The starting design was a 113-residue nanobody that sat against a largely helical surface of its target, a DUF3791 domain-containing protein from Bacillota.

Target: MSEQEELTFMQTRLIRLASEEWHMPVERVVELFRKADVFDYIETGYGIFHCEGDEAVLEDIAEFLERKGISVNA

Starting design: DVQLQASGGGSVQAGGSLRLSCVASQNVSIFRLQGWYRQVPGSQRERVALIARSGTDYAGSVEGRFTISRDNAKNSIYLQMNNLKPEDSAVYYCRALSGRSYWGQGTQVTVSS

Folding the sequences together gives this model.
């Protein structure tokens, strides 16, 4: 499996997990991630993030969004 | 607003070493990702090294030769570059990422054969 495919799978898993944890429809999570540059953030940090649990990465993404002024805490 | 100041570039012969520094103007303990990128004219910036609380990541071409480190008390990250090669010649930029990207102005590294 290529590194690009692994990145895509990780992004997909994180979208699903965010939808569940933030009680937000998947399409809303996708739009939020696109608008706030979260997909680029995940790609930038992939070399570190892929060694972590998805829950830990999602907590990091929530902090990234908070720094942009976006709260997603449930 | 955060400003990043990169320094430590210069000219060395192949096999030599340099240490780059990047100091932030304020409040850097909150950055999730920090790192170094490099760019030669006509190319895109490429990742050299990243550091986060949980680990580090290196481009394959520099792994084993370069070491990124962080000193939160001095609001700084560093790049120790050993066994330099002519292909390492580039402008090196530091980056800090915490909701948005902050970039330093760059420092030139030139490695002669």
């Amino acid at each position: 499996m290529s590194e690009q495919e692994e990145l895509t799978f990780m992004q997909t898993r994180l979208i699903r997990l965010a939808s569940e944890e933030w009680h937000m429809p998947v399409e809303r999570v996708v739009e939020l991630f696109r608008k706030a540059d979260v997909f680029d953030y995940i790609e930038t940090g992939y070399g570190i993030f892929h060694c972590e649990g998805d829950e830990a990465v999602l907590e990091d993404i929530a902090e990234f969004l908070e720094r942009k002024g976006i709260s997603v805490n449930a | 607003d955060v400003q990043l100041q990169a320094s430590g570039g210069g000219s060395v012969q192949a096999g030599g070493s340099l240490r780059l520094s990047c100091v932030a103007s304020q409040n850097v303990s909150i950055f999730r990702l920090q790192g170094w990128y490099r760019q030669v004219p006509g190319s895109q910036r490429e990742r050299v090294a990243l550091i986060a609380r949980s680990g580090t990541d290196y481009a394959g071409s520099v792994e084993g030769r370069f070491t990124i480190s962080r000193d939160n008390a001095k609001n700084s990250i560093y790049l120790q570059m050993n066994n330099l090669k002519p292909e390492d010649s580039a402008v090196y930029y530091c980056r800090a990422l915490s909701g948005r990207s902050y970039w330093g102005q760059g420092t030139q590294v030139t490695v002669s054969s």

All structures and binding effects described here were computed, not measured. Numbering is sequential along each chain and follows no antibody scheme.

In the binder's CDR1, I30 lay against target R67, L33 against target Y41, T44 and G45, and R32 against target Y41, with salt bridges to D60 and E63. In CDR2, A52 met target I48, D57 met target G47 and I48, and S54 hydrogen-bonded to target E52. In CDR3, L97 covered target Y41 and T44, S98 hydrogen-bonded to target R67, and G99 made a backbone hydrogen bond to target K68. Each step introduced substitutions into the parent, the best binder design up to that point.

## Step 1: S54Y/D57R

The S54Y/D57R change seemed to hurt predicted binding badly. It put bulky side chains where serine had bonded to target E52 and aspartate had rested on G47 and I48. The variant could not be placed reliably, leaving the cause unresolved.

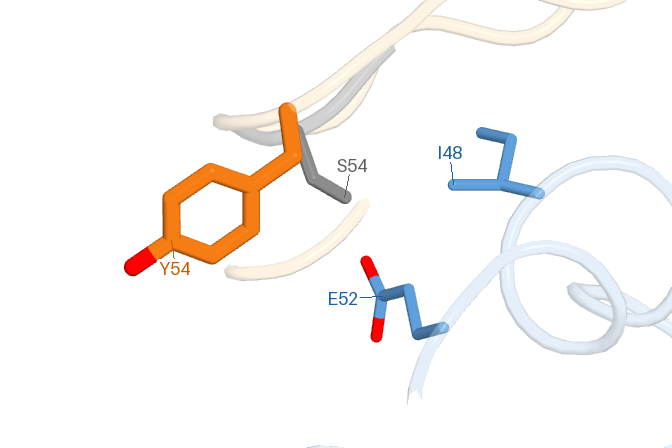
S54Y overlaid on the parent's pose, with the old side chain gray, the new one orange, and target I48 and E52 blue. In every panel, a dashed line is a polar contact in that particular model; only those that persist from model to model count as bonds in the text.

## Step 2: S98G/R100N

The S98G/R100N mutant was predicted to be affinity-enhancing and became the parent. Glycine gave up serine's hydrogen bond to target R67 and only grazed F64 and R67, while asparagine brushed target K68 where arginine had made no lasting contact. Binder G99 lost its bond to target K68, and binder L33 its packing against target T44. These contacts did not explain the gain, although removing a positive charge near R67 and K68 may have helped.

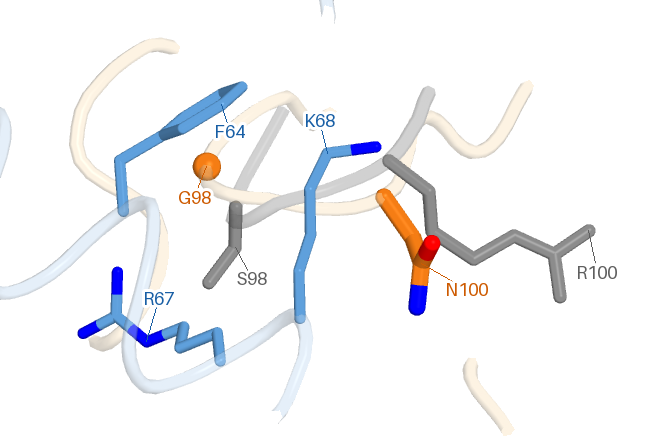
S98G/R100N beside target F64, R67 and K68.

## Step 3: D57S/R95S

Predicted engagement of the target by the D57S/R95S variant waned sharply. In the parent, D57 lay against target G47 and I48, and R95 just reached target T44. No dependable pose emerged to show which shortened side chain mattered.

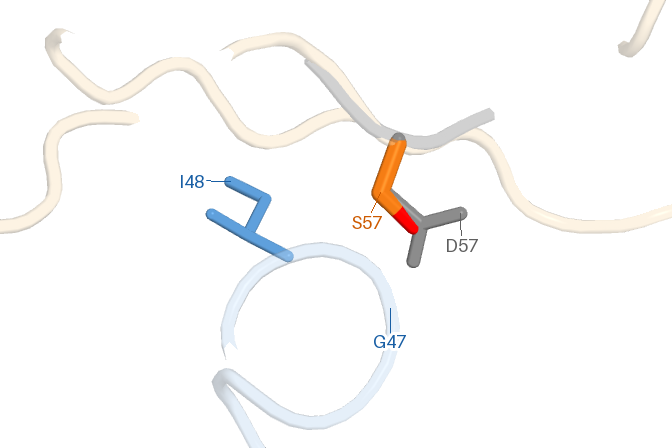
D57S beside target G47 and I48.

## Step 4: F31D/G55R

The F31D/G55R substitutions compromised predicted affinity. Phenylalanine had skimmed target R67, whereas aspartate sat near the similarly charged E63. Arginine expanded glycine's light contact with target I48 into packing against I48, C51 and E52. However, the binder lost hydrogen bonds to target E52 and R67 and a salt bridge to D60, and its R32 approached target R67. Repulsion and lost bonds plausibly outweighed the added packing.

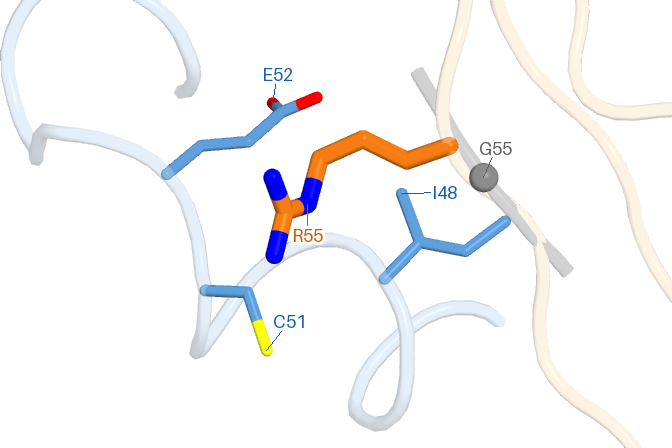
G55R beside target I48, C51 and E52.

## Step 5: L50F/G98R

The L50F/G98R change appeared to weaken modelled binding greatly. Phenylalanine met target T44 as leucine had, while arginine pressed against target R67, which glycine had only grazed. Repulsion between the arginines may have contributed, along with the loss of binder I30's backbone bond to R67. New bonds from binder R95 to target D40 and T44 did not compensate.

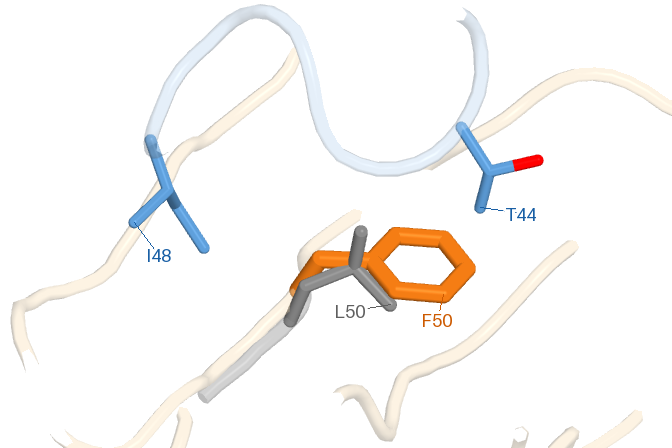
L50F beside target T44 and I48.

## Step 6: L97M/G99F

Computation classed the L97M/G99F mutant as strongly affinity-reducing. Leucine had covered target Y41 and T44, and glycine had lightly touched F64, R67 and K68. CDR3 may not have accommodated the replacements, but the pose was too uncertain to tell.

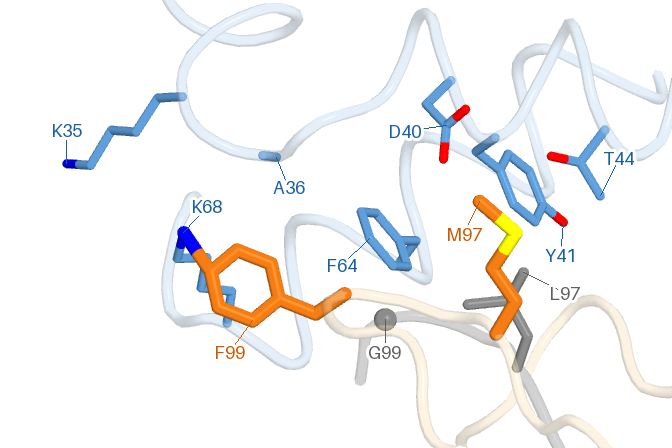
L97M/G99F among target residues including Y41, T44, F64 and K68.

## Step 7: I30D/R32L

Predicted engagement by the I30D/R32L variant intensified, and it became the parent. R32 had packed against target Y41, F49 and D60 and formed salt bridges with E52 and D60. Leucine instead nestled among target Y41, E63, F64 and R67, suggesting that covering this aromatic patch was worth more than the ion pairs. Position 30 kept its backbone bond to target R67, now with a complementary charge. Binder L97 shifted from target T44 to F64, and binder G99 regained its bond to target K68.

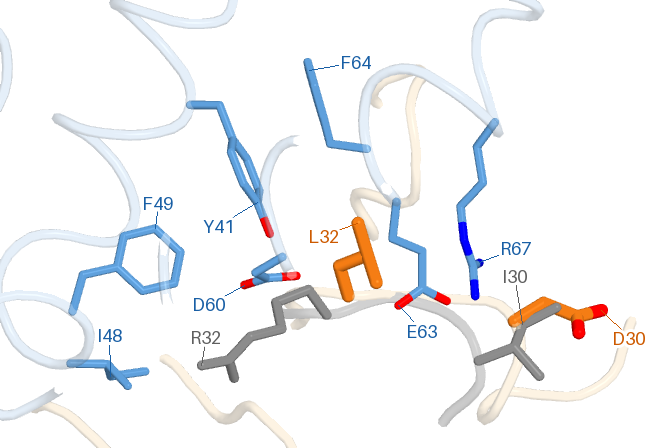
I30D/R32L among target residues including Y41, D60, E63, F64 and R67.

## Step 8: G98M/G99F

The G98M/G99F substitutions lowered expected affinity. Methionine, like the glycine before it, made only glancing contact around target R67. Phenylalanine lay against target R67 and K68, but the backbone bond to K68 disappeared, perhaps because it required a loop conformation that favored glycine.

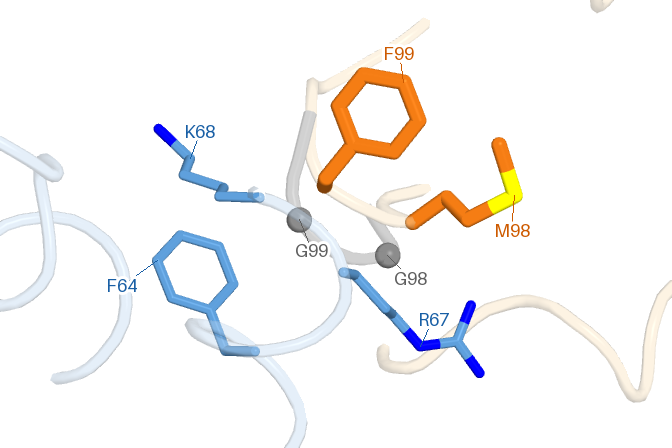
G98M/G99F beside target F64, R67 and K68.

## Step 9: L32R/N100G

The L32R/N100G change seemed to damage predicted binding severely. Arginine exchanged leucine's aromatic contacts for salt bridges to target D60 and E63, and glycine lost asparagine's faint contact with target K68. Binder L97 moved from target F64 to T44, while binder D30 gained a salt bridge to target R67. Ion pairs again appeared a poor substitute for hydrophobic packing, though N100G may have shared responsibility.

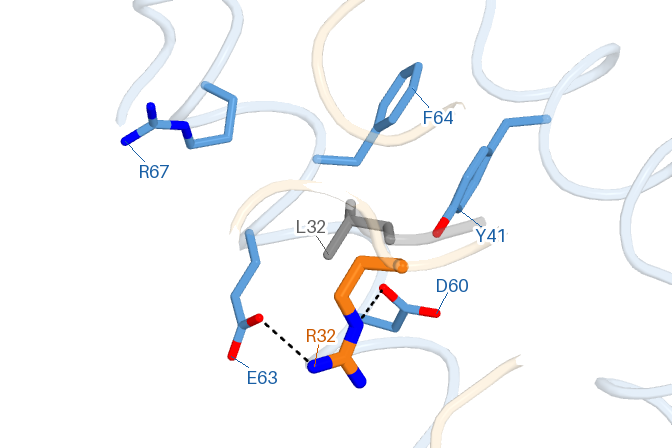
L32R among target Y41, D60, E63, F64 and R67.

## Step 10: L32K/L50R

The L32K/L50R mutant was predicted to be strongly affinity-reducing. Charged side chains replaced one leucine on target Y41 and F64 and another on T44. Burying charge is generally costly, but no reliable pose was available to support that explanation.

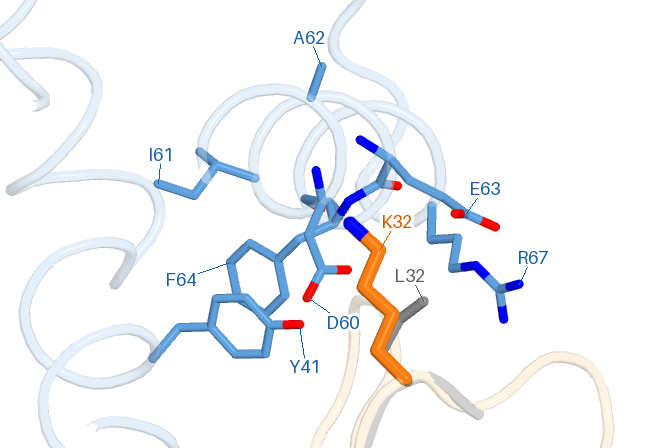
L32K overlaid on the parent's pose, among target residues including Y41, D60, E63, F64 and R67.

## Step 11: D30E/L97I

Modelled engagement by the D30E/L97I variant strengthened, and both substitutions were carried forward. Glutamate preserved the backbone bond to target R67, and isoleucine the packing against target Y41 and F64. The unchanged contacts left the improvement unexplained.

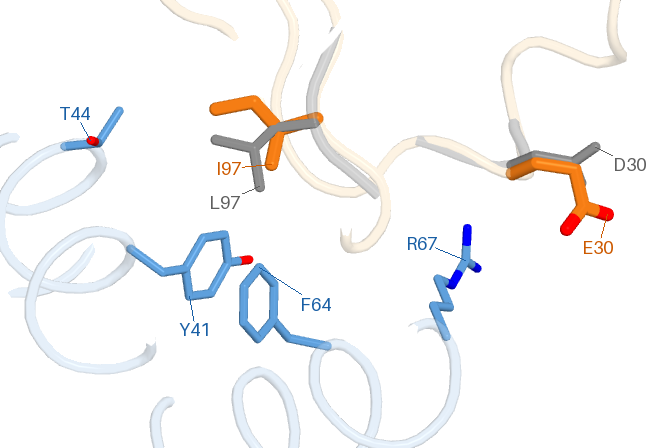
D30E/L97I beside target Y41, T44, F64 and R67.

## Step 12: L33I/A52G

The L33I/A52G substitutions boosted predicted affinity, giving a new parent. Isoleucine stayed on target Y41, whereas glycine retained little of alanine's contact with target I48. Binder D57 also ceased packing against I48, and binder L50 settled onto target T44. A smaller residue 52 may have let CDR2 seat differently, although neither substitution was tested alone.

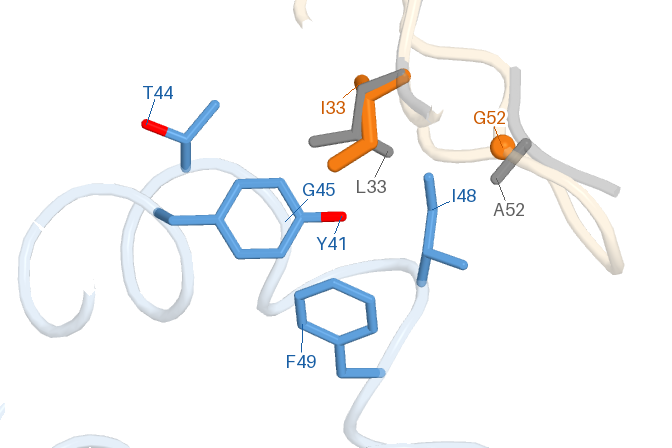
L33I/A52G beside target Y41, T44, G45, I48 and F49.

## Step 13: L50Q/G52L

The L50Q/G52L change seemed to hurt computed binding. Glutamine replaced leucine's packing against target T44 with a hydrogen bond to its backbone. The new leucine reached target I48 and F49, and binder D57 returned to I48. The cost of burying a polar amide, or of crowding CDR2, may have exceeded these gains.

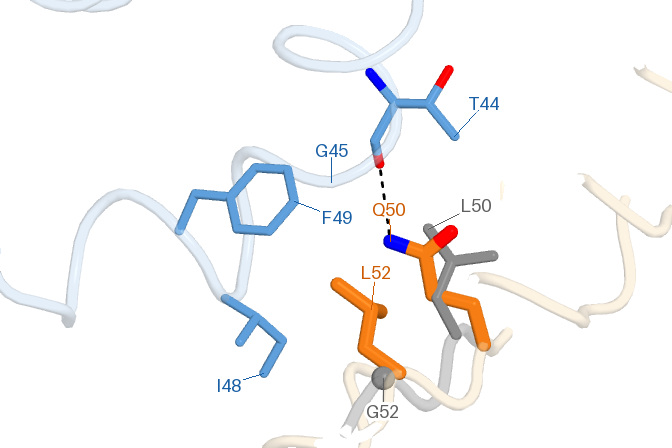
L50Q/G52L beside target T44, G45, I48 and F49.

## Step 14: L50M/D57E

The prediction for the L50M/D57E mutant was a large reduction in affinity. Methionine only skimmed target T44 and I48, while glutamate kept aspartate's contact with target G47. Binder I33 and I97 gained contacts with target F49 and T44, respectively. Looser packing at position 50 may have mattered, but hardly explained so large a loss.

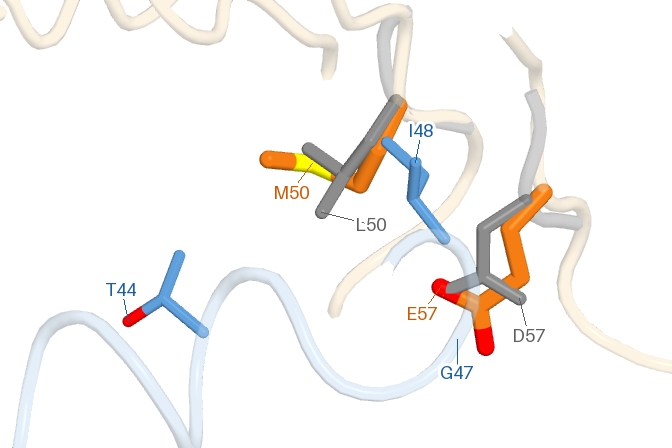
L50M/D57E beside target T44, G47 and I48.

## Step 15: F31Y/G98R

Predicted engagement by the F31Y/G98R variant waned. Tyrosine lost phenylalanine's slight contact with target R67, and arginine brought a positive charge near that residue where glycine had carried none. Binder L32 lost its contact with R67, and binder G99 its bond to target K68. As in step 5, repulsion was a plausible contributor.

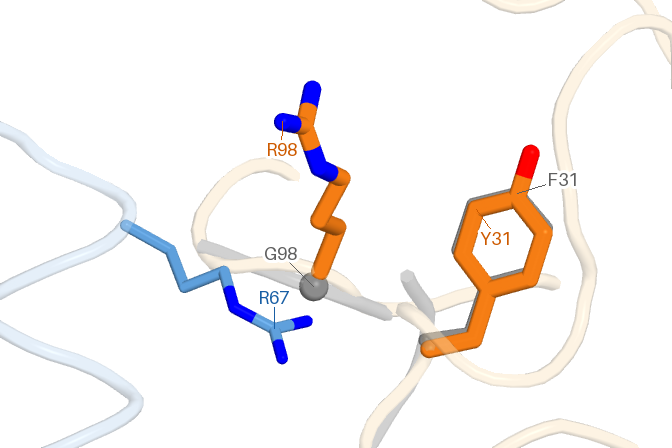
F31Y/G98R beside target R67.

## Step 16: D57L/G98A

The D57L/G98A substitutions severely compromised expected affinity. Leucine rested on target G47 as aspartate had, and alanine grazed target R67 but no longer F64. Binder L32 also lost its packing against R67. These small differences did not account for the size of the decline.

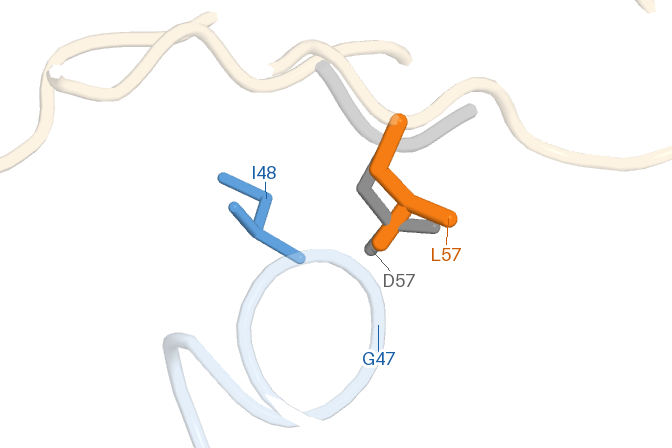
D57L beside target G47 and I48.

## The resulting design

The best design came from step 12. It carried I30E/R32L/L33I/A52G/L97I/S98G/R100N and was predicted to bind far better than the starting design, with a confidently modelled interface.

Final design: DVQLQASGGGSVQAGGSLRLSCVASQNVSEFLIQGWYRQVPGSQRERVALIGRSGTDYAGSVEGRFTISRDNAKNSIYLQMNNLKPEDSAVYYCRAIGGNSYWGQGTQVTVSS

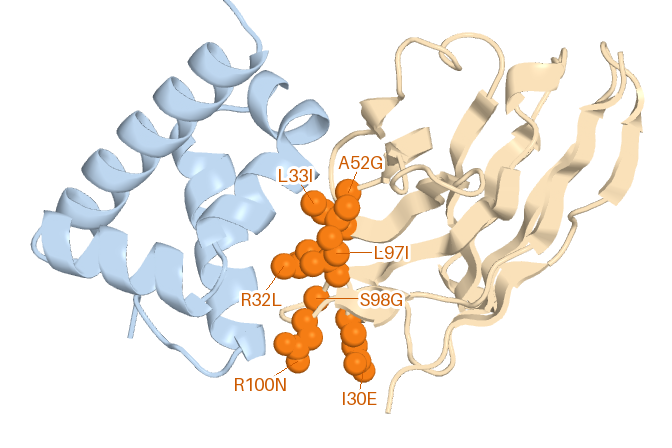
The final complex, with the target pale blue, the binder pale orange, and side chains that differ from the start as orange spheres.

Because substitutions came in pairs, preferences at individual positions remained inferences. The predictions favored a hydrophobic center of branched aliphatic side chains, with binder L32 and I97 on target Y41 and F64, binder I33 on target Y41, and binder L50 on target T44. Around it, binder E30 and G99 made backbone hydrogen bonds to target R67 and K68, respectively, binder S54 bonded to target E52, and binder D57 rested on target G47. The preferred binder also combined an acidic residue at 30, glycine at 52 and 98, and neutral asparagine at 100.

The predictions disfavored variants with positive charge at binder position 32, even when it formed salt bridges, or with arginine at 98 beside target R67, although binder R53 remained near that same residue in the best design. Every variant that replaced binder L50 or D57, or enlarged a glycine at 52, 98 or 99, also fared worse. Overall, they favored covering the target's aromatic patch with aliphatic side chains while avoiding extra bulk in the neighboring loops.